A protein surface that mixes strands with helices poses a problem of two chemistries. Its polar groups must be repaid for the water they give up, while its nonpolar side chains need a partner of complementary shape. The surface in this case belonged to TsaE, a tRNA threonylcarbamoyladenosine biosynthesis protein from the Parcubacteria group, and the partner was an 87-residue minibinder. The structures and binding effects described here came from computation, not from measurement.

Target sequence: MTHISKSVKETSAIAADICSTLKAGKTATVLALYGDLGSGKTTFVQELAKHLGITDVVQSPTFVIEKIYRISHNNFSNFIHIDAYRIEQEIELVNLGWKELVADPNNLIAIEWADRVEGLLPKDALRIRFKFIDKTTREIRV

Starting binder: DEEEEEEEEEERLSARVARIIAALLALMRNGGDVDEIVDEINAALDEQGLDIVLEPSYAKNKDGGYSRVVHIYKKRKSEEEEEEEEQ

Backbone model:
């Protein structure tokens, strides 16, 4: 599925649609986000977080690689936002307990810059690709 | 062999961190206090020589309450990002 978003509001609607369809399985649900700087990945995660019940996303330092939030949505109890931009080796994510995170069906995980940790992604990860089109327009492929 | 011992020690420390993070998630799920376990995780990460730090905080909910959030960040990248921002 390919969506064209011309505003934050349209990106929010796409995030809401995805959020409403996510169901806890036997292991964590992983959203793998791909795209360059400015392609809309972070905006998508922010809007997804709002639909998960988090309305004031505390500004994180530019050096944050992971945020763990408590949520209550469709049997998920944790939302984990990972930004792999600064990860140089996959072992760094493993050292943060990636195997335990992925094994836990209570976890909804969104990973920005997922290509940096491709070898760690579960096969059933939902892969979402973002492309910059212009100032207000992004392509979001699900 | 010395390389094998180092690899086994790193795996053992990583497994310890993973178990403590799993406990953190359980505490967060049940609304428990995470400060002590965050301190324990940070100590384990420091033992591994990793430049990663956990910091508990709060985020606002739609209903006006607060949820715990745990930030995980990498110290060495902060120095590089500051240099880039100064340019």
């Amino acid at each position: 599925m390919t969506h064209i978003s011309k505003s934050v509001k349209e990106t929010s609607a796409i995030a809401a649609d995805i959020c409403s369809t996510l169901k806890a399985g036997k292991t964590a649900t992983v959203l793998a986000l791909y795209g360059d700087l400015g392609s809309g990945k972070t905006t998508f995660v922010q809007e997804l977080a709002k639909h998960l019940g988090i309305t004031d996303v505390v500004q994180s330092p530019t050096f944050v690689i992971e945020k763990i939030y408590r949520i209550s949505h469709n049997n998920f109890s944790n939302f984990i936002h990972i930004d792999a931009y600064r990860i140089e080796q996959e072992i760094e994510l493993v050292n943060l307990g990636w195997k335990e995170l992925v094994a836990d069906p209570n976890n909804l995980i969104a990973i920005e810059w997922a290509d940096r940790v491709e070898g760690l992604l579960p096969k059933d990860a939902l892969r979402i690709r973002f492309k910059f089109i212009d100032k207000t327009t992004r392509e979001i492929r699900v | 062999d010395e390389e094998e011992e180092e690899e086994e020690e790193e795996e053992r420390l990583s497994a310890r961190v993973a178990r403590i993070i799993a406990a953190l998630l359980a505490l967060m799920r049940n609304g428990g206090d995470v400060d002590e376990i965050v301190d324990e995780i940070n100590a384990a990460l420091d033992e591994q020589g990793l430049d990663i730090v956990l910091e508990p905080s709060y985020a606002k909910n739609k209903d006006g309450g607060y949820s715990r959030v745990v930030h995980i960040y990498k110290k060495r990248k902060s120095e590089e990002e500051e240099e880039e921002e100064e340019q």

Each variant was compared with the parent, meaning the best design up to that point.

The first variant combined Q to D at position 48, in the binder's second helix, with R to F at position 68, in its second strand. Neither old residue had assignable contacts, because the starting design could not be placed reliably on the target. The variant showed reduced predicted binding. It too lacked a reliable placement, leaving no structural explanation.

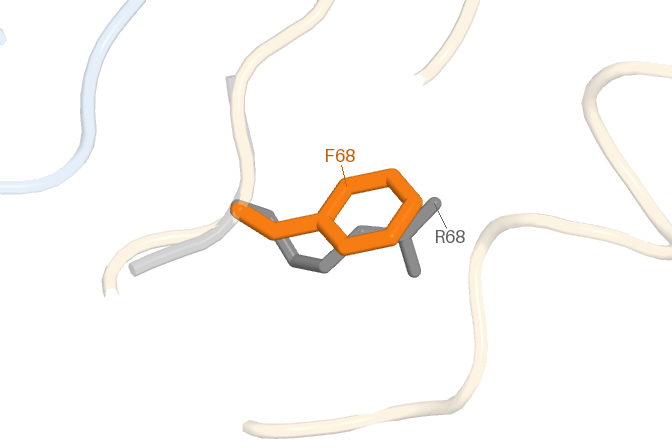
R to F at binder position 68, with no target residue near enough to draw; close-ups show old side chains in gray, new ones in orange and target residues in blue. Here and below, any dashes link polar atoms that lie close in one sampled model; the text counts only contacts that most of the models share.

Next came N to I at position 61, in the first strand of the same unplaced binder. According to the prediction, this swap made the binder better at holding the target, and the variant became the parent. A definite complex emerged, with I61 grazing the target's G53 and T55. So light a contact explains little, but isoleucine, branched at its beta carbon, favors strands and may have steadied this one.

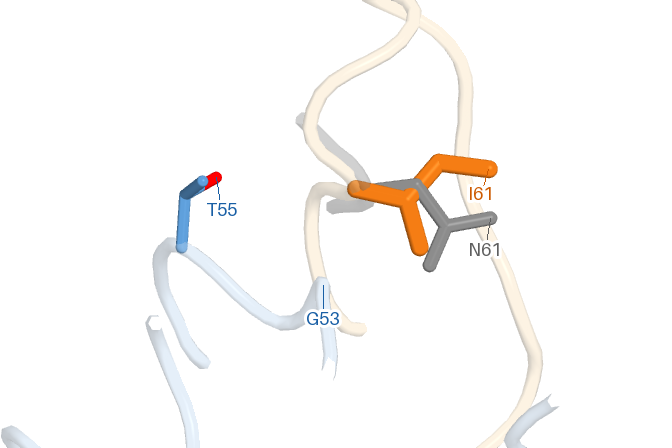
N to I at binder position 61, beside target G53 and T55.

E to A at position 82 shortened a third-helix side chain that rested on the target's F63. Set against the parent, the variant was predicted roughly to match it, and the parent was retained. A82 made no lasting contact, which suggested that the glutamate's packing had contributed little.

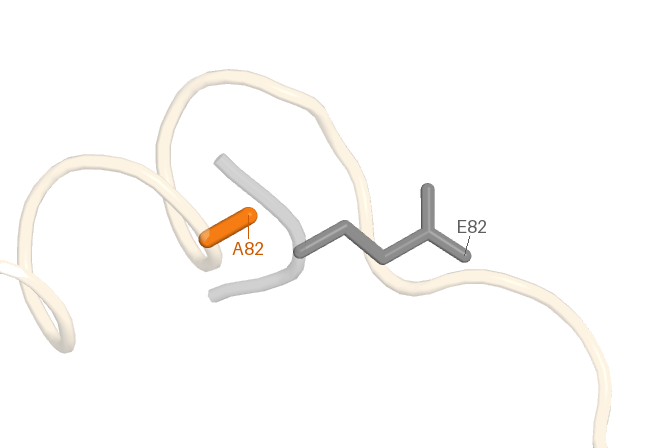
E to A at binder position 82, with the old binder overlaid on the new pose and no target residue near enough to draw.

V to F at position 69 enlarged a second-strand residue that lay against the target's Y69. The variant showed weaker binding in the model and was set aside. It no longer had a dependable position on the target. Two aromatic rings can pack well together, but a space suited to valine probably could not accommodate this one.

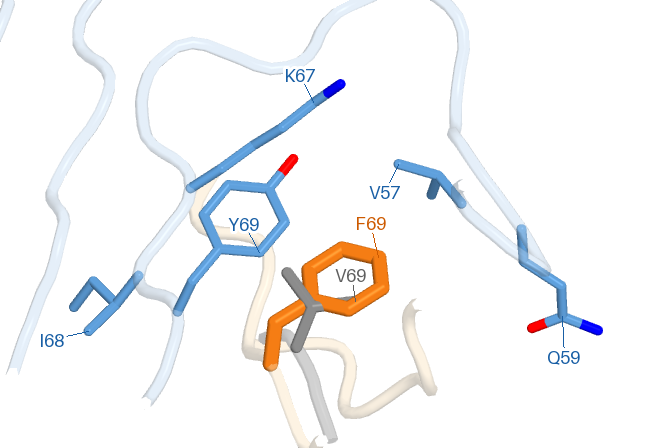
V to F at binder position 69, with target V57, Q59, K67, I68 and Y69.

A to G at position 18, in the first helix, was paired with I to V at position 61. A18 had packed on the target's E100, and I61 had brushed its G53 and T55. The prediction made this binder better at holding the target, and both swaps were carried forward. G18 lightly touched the target's G97 and E100, while V61 kept the earlier glancing contacts. Less bulk may have eased the fit, though neither swap could be credited alone.

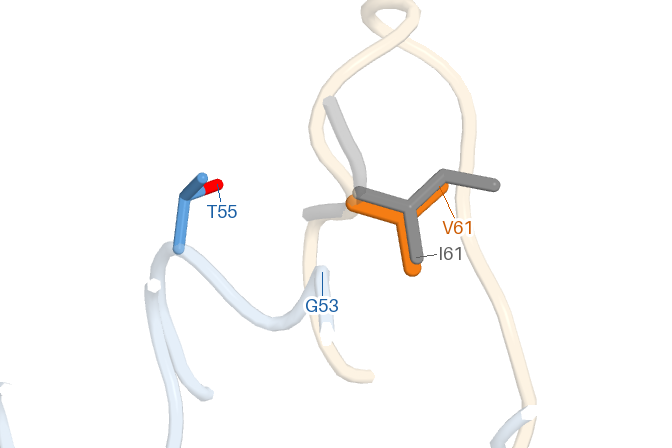
I to V at binder position 61, beside target G53 and T55.

I to Y at position 52 replaced a first-strand residue that packed on the target's L96. This variant was predicted to outperform the parent and took its place. Y52 kept L96, reached the target's I65 and formed a hydrogen bond with its E92, although the binder's K74 lost its own packing on I65. Tyrosine probably suited this patch by offering a ring to the nonpolar residues and a hydroxyl to the neighboring carboxylate.

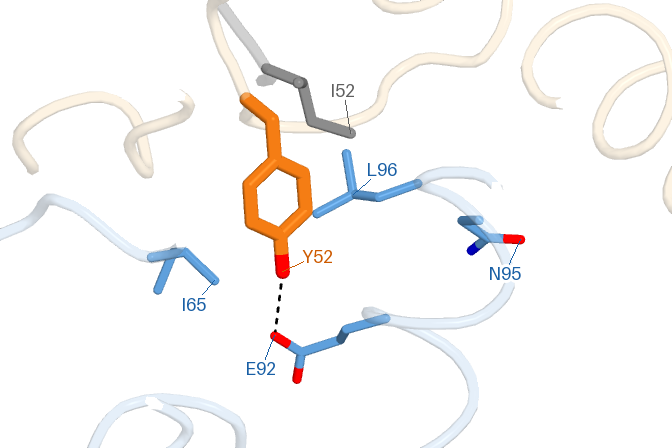
I to Y at binder position 52, with target I65, E92, N95 and L96.

K to S at position 60 altered a first-strand residue that hydrogen-bonded through its backbone to the target's T55 and D56 and also packed on D56. The variant showed essentially unchanged predicted binding, so lysine stayed. S60 preserved the bonds to T55 but lost the contacts with D56. The main chain apparently mattered more here than the long, charged side chain.

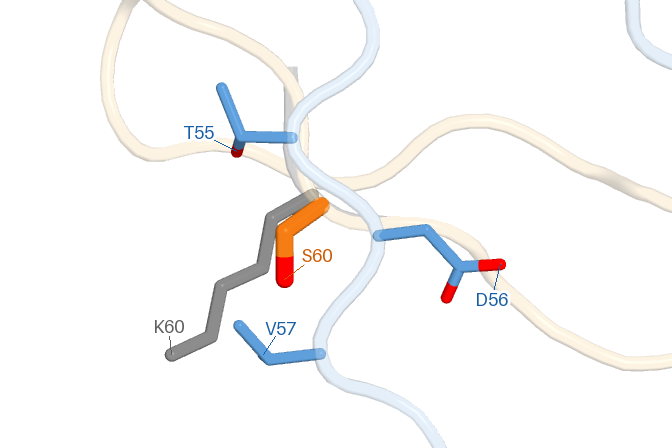
K to S at binder position 60, with target T55, D56 and V57.

S to E at position 57 came with H to I at position 71, one in each strand. S57 had no persistent contact, and H71 lay against the target's K67. According to the prediction, the pair improved the binder's hold, and the variant became the parent. E57 packed on the target's Q59 and I71 on its V64, while the binder's R68 lost a backbone bond with target R70. Longer reach at 57 and a nonpolar match at 71 could each have helped.

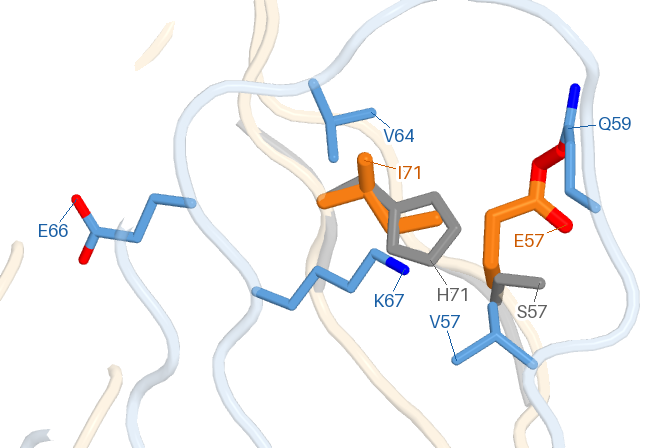
S to E at binder position 57 and H to I at position 71, with target V57, Q59, V64, E66 and K67.

G to F at position 64 put a large ring in the second strand, where glycine had made no lasting contact. The variant was predicted to fall far short of the parent. F64 packed on the target's R70, but the binder's Y58 lost its backbone bond with target V58. Glycine may have permitted a chain geometry that phenylalanine could not, so that a new contact came at the expense of strand pairing.

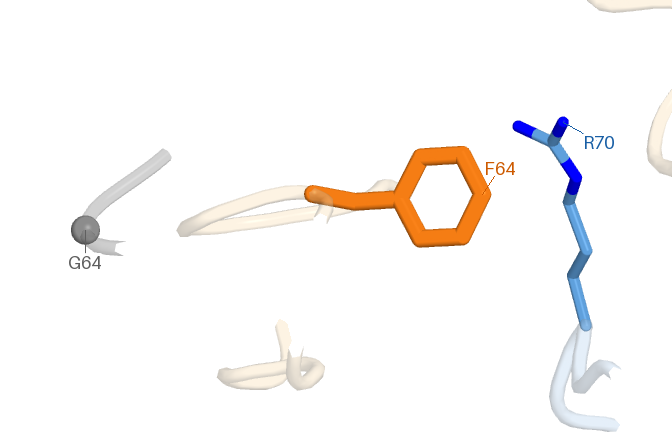
G to F at binder position 64, near target R70, with the old binder overlaid on the new pose.

K to T at position 60 was combined with I to T at position 72. K60 had backbone bonds with the target's T55 and D56; I72, in the second strand, had them with its I65 and E66 and packed on E66 and L96. The variant showed greatly reduced binding in the model. T60 lost steady contact, and T72 lay against target V64 and K67 instead. The binder's V70 gained packing on K67, but its L25, Y58 and A59 all lost contacts. The strands appeared to have slipped, through either swap or both.

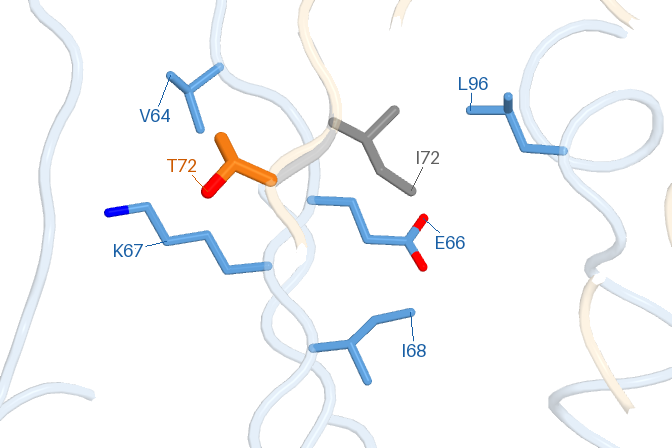
I to T at binder position 72, with target V64, E66, K67, I68 and L96.

L to T at position 45, in the second helix, accompanied V to A at position 61. L45 had grazed the target's N95 and L96, and V61 its G53 and T55. The prediction made the binder much worse at holding the target, and no reliable complex remained. Such faint contacts hardly accounted for the loss; the swaps may instead have weakened the binder's own core or strand.

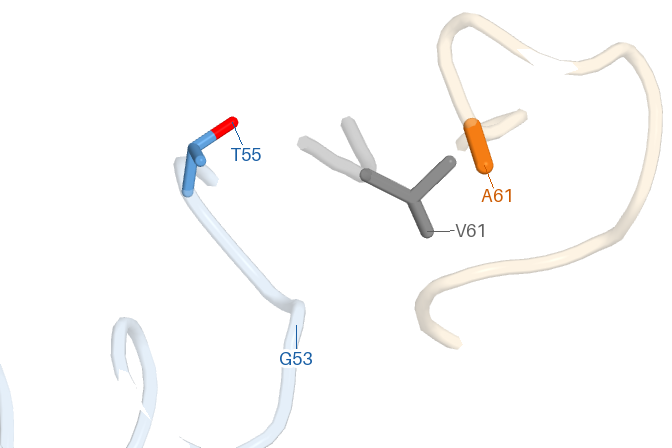
V to A at binder position 61, beside target G53 and T55, with the variant overlaid on the earlier pose.

G to N at position 18 was tried with K to L at position 60. G18 sat lightly against the target's G97 and E100, while K60 bonded to its T55 and D56. This variant was predicted to underperform the parent by a wide margin, and its placement became uncertain. Asparagine may have crowded the helix contact, or leucine may have suited the polar strand edge poorly.

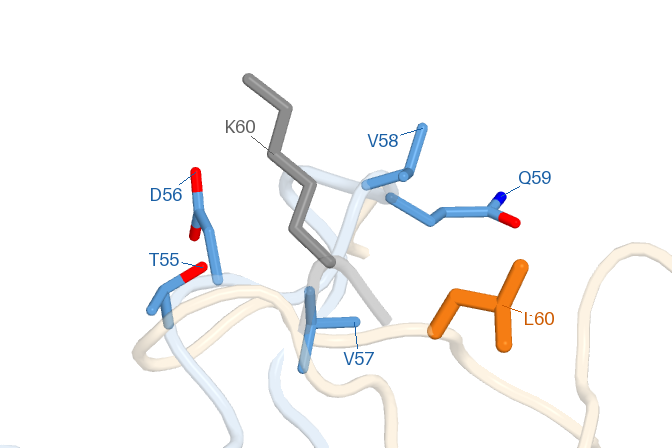
K to L at binder position 60, with target T55, D56, V57, V58 and Q59 and the variant overlaid on the earlier pose.

R to M at position 19 and R to N at position 29 removed two charges from the first helix. R19 had just reached the target's E100; R29 packed on its S77 and N106 and made a backbone hydrogen bond to its R70. The variant showed sharply reduced predicted binding. M19 still brushed E100, but N29 kept only S77. The contacts pointed to lost reach at 29, although the change at 19 could also have mattered.

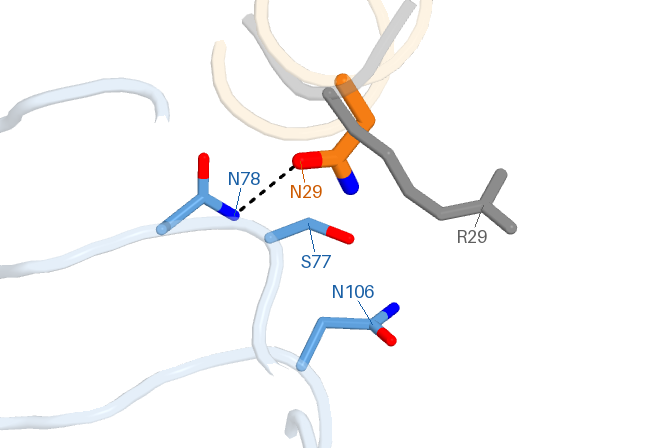
R to N at binder position 29, with target S77, N78 and N106.

I to Q at position 72 was joined by K to R at position 74. I72 paired with the target's I65 and E66 and packed on its L96, while K74 again lay against I65 and formed a salt bridge with target E92. According to the prediction, this binder held the target far less well. It shifted, placing Q72 against target V64 and K67 and leaving R74 grazing F63. Its Y73 took over packing on E66 and L96, while its L25, M28 and Y58 lost contacts. As with threonine, a polar residue at 72 coincided with slippage, suggesting a need for nonpolar packing, though neither swap had been tested alone.

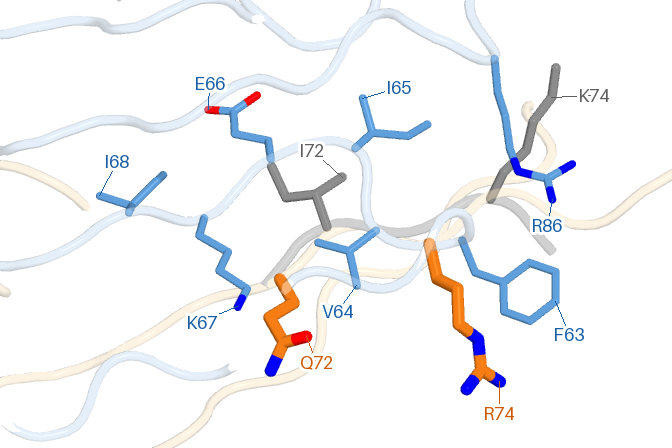
I to Q at binder position 72 and K to R at position 74, with target F63, V64, I65, E66, K67, I68 and R86.

I to V at position 21, in the first helix, came with V to H at position 61. I21 had packed on the target's L101, and V61 had skimmed its G53 and T55. The variant was predicted to underperform the parent. V21 only brushed target L96 and L101, whereas H61 hydrogen-bonded to the backbone of target G53 and the binder's K62 gained packing on T55. These gains apparently did not offset looser helix packing or the loss of a strand-favoring valine.

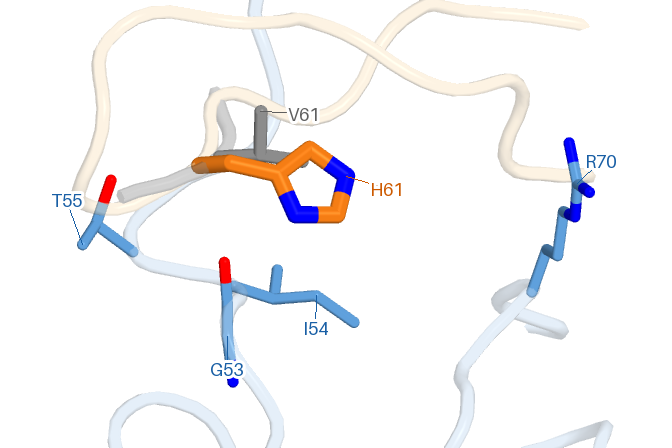
V to H at binder position 61, with target G53, I54, T55 and R70.

G to S at position 18 and I to E at position 21 changed the helix face that met the target's G97, E100 and L101. The variant showed much weaker binding in the model and could not be placed with confidence. A glutamate facing nonpolar L101, near acidic E100, was a plausible cause, though serine may also have crowded the space left by glycine.

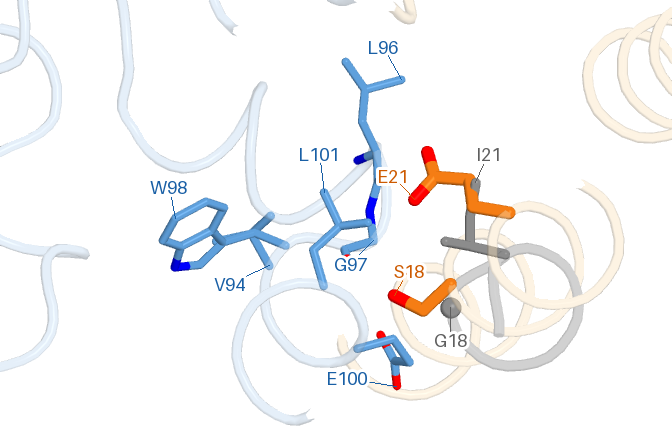
G to S at binder position 18 and I to E at position 21, with target V94, L96, G97, W98, E100 and L101 and the variant overlaid on the earlier pose.

L to Q at position 50, in a loop, was paired with V to T at position 70, in the second strand. L50 had packed on the target's N95, and V70 shared a backbone bond with its I68. The prediction left the binder much worse at holding the target. Q50 only grazed N95, and T70 packed on target K67 without the bond to I68. The binder's K75 gained a salt bridge with target E88, but its Y58 and K60 lost backbone bonds and its A59 lost packing. Added polarity at either site may have unsettled the strand pairing.

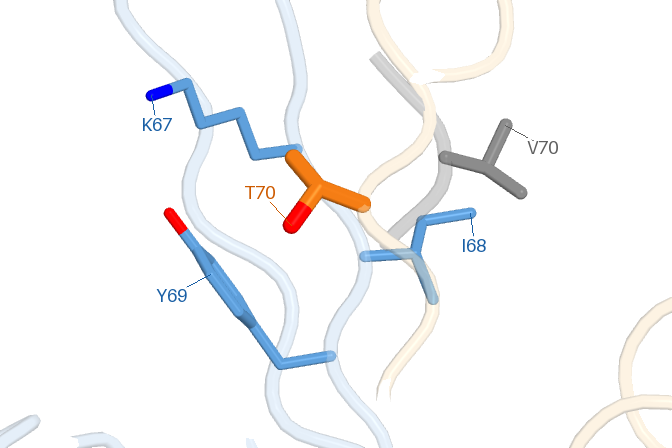
V to T at binder position 70, with target K67, I68 and Y69.

The best design overall was the parent established by the swaps at 57 and 71. It differed from the start in carrying G18, Y52, E57, V61 and I71, had a confidently modelled interface and was predicted to bind far better.

Final binder: DEEEEEEEEEERLSARVGRIIAALLALMRNGGDVDEIVDEINAALDEQGLDYVLEPEYAKVKDGGYSRVVIIYKKRKSEEEEEEEEQ

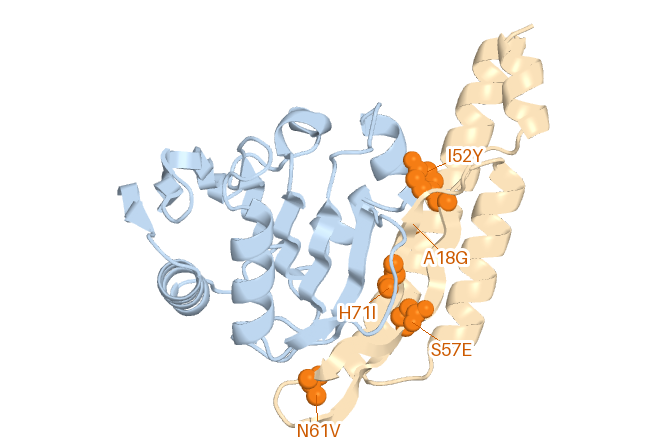
The final complex, with the target in pale blue, the binder in pale orange and the side chains that differ from the start as orange spheres.

The predictions favored, above all, a binder that paired its strands with the target's backbone: binder Y58, K60 and K62 along target V58, D56, T55 and G53, and binder V70 and I72 along target I68, E66 and I65. Compact, branched, nonpolar residues were preferred at binder positions 61 and 69 to 72, while position 60 accepted serine as well as lysine. In the first helix, binder I21, L25 and M28 covered the target's L101, I68 and Y69, with glycine at 18 and a long arginine at 29 reaching target S77 and N106. Binder Y52 supplied both a ring for the target's I65 and L96 and a hydroxyl for its E92, which also paired with binder K74.

The predictions disfavored large rings at binder positions 64 and 69 and, on the less certain evidence of paired swaps, polar residues at 21, 45, 50, 70 and 72. New side-chain contacts did not rescue any variant that had lost the backbone bond between binder Y58 and target V58.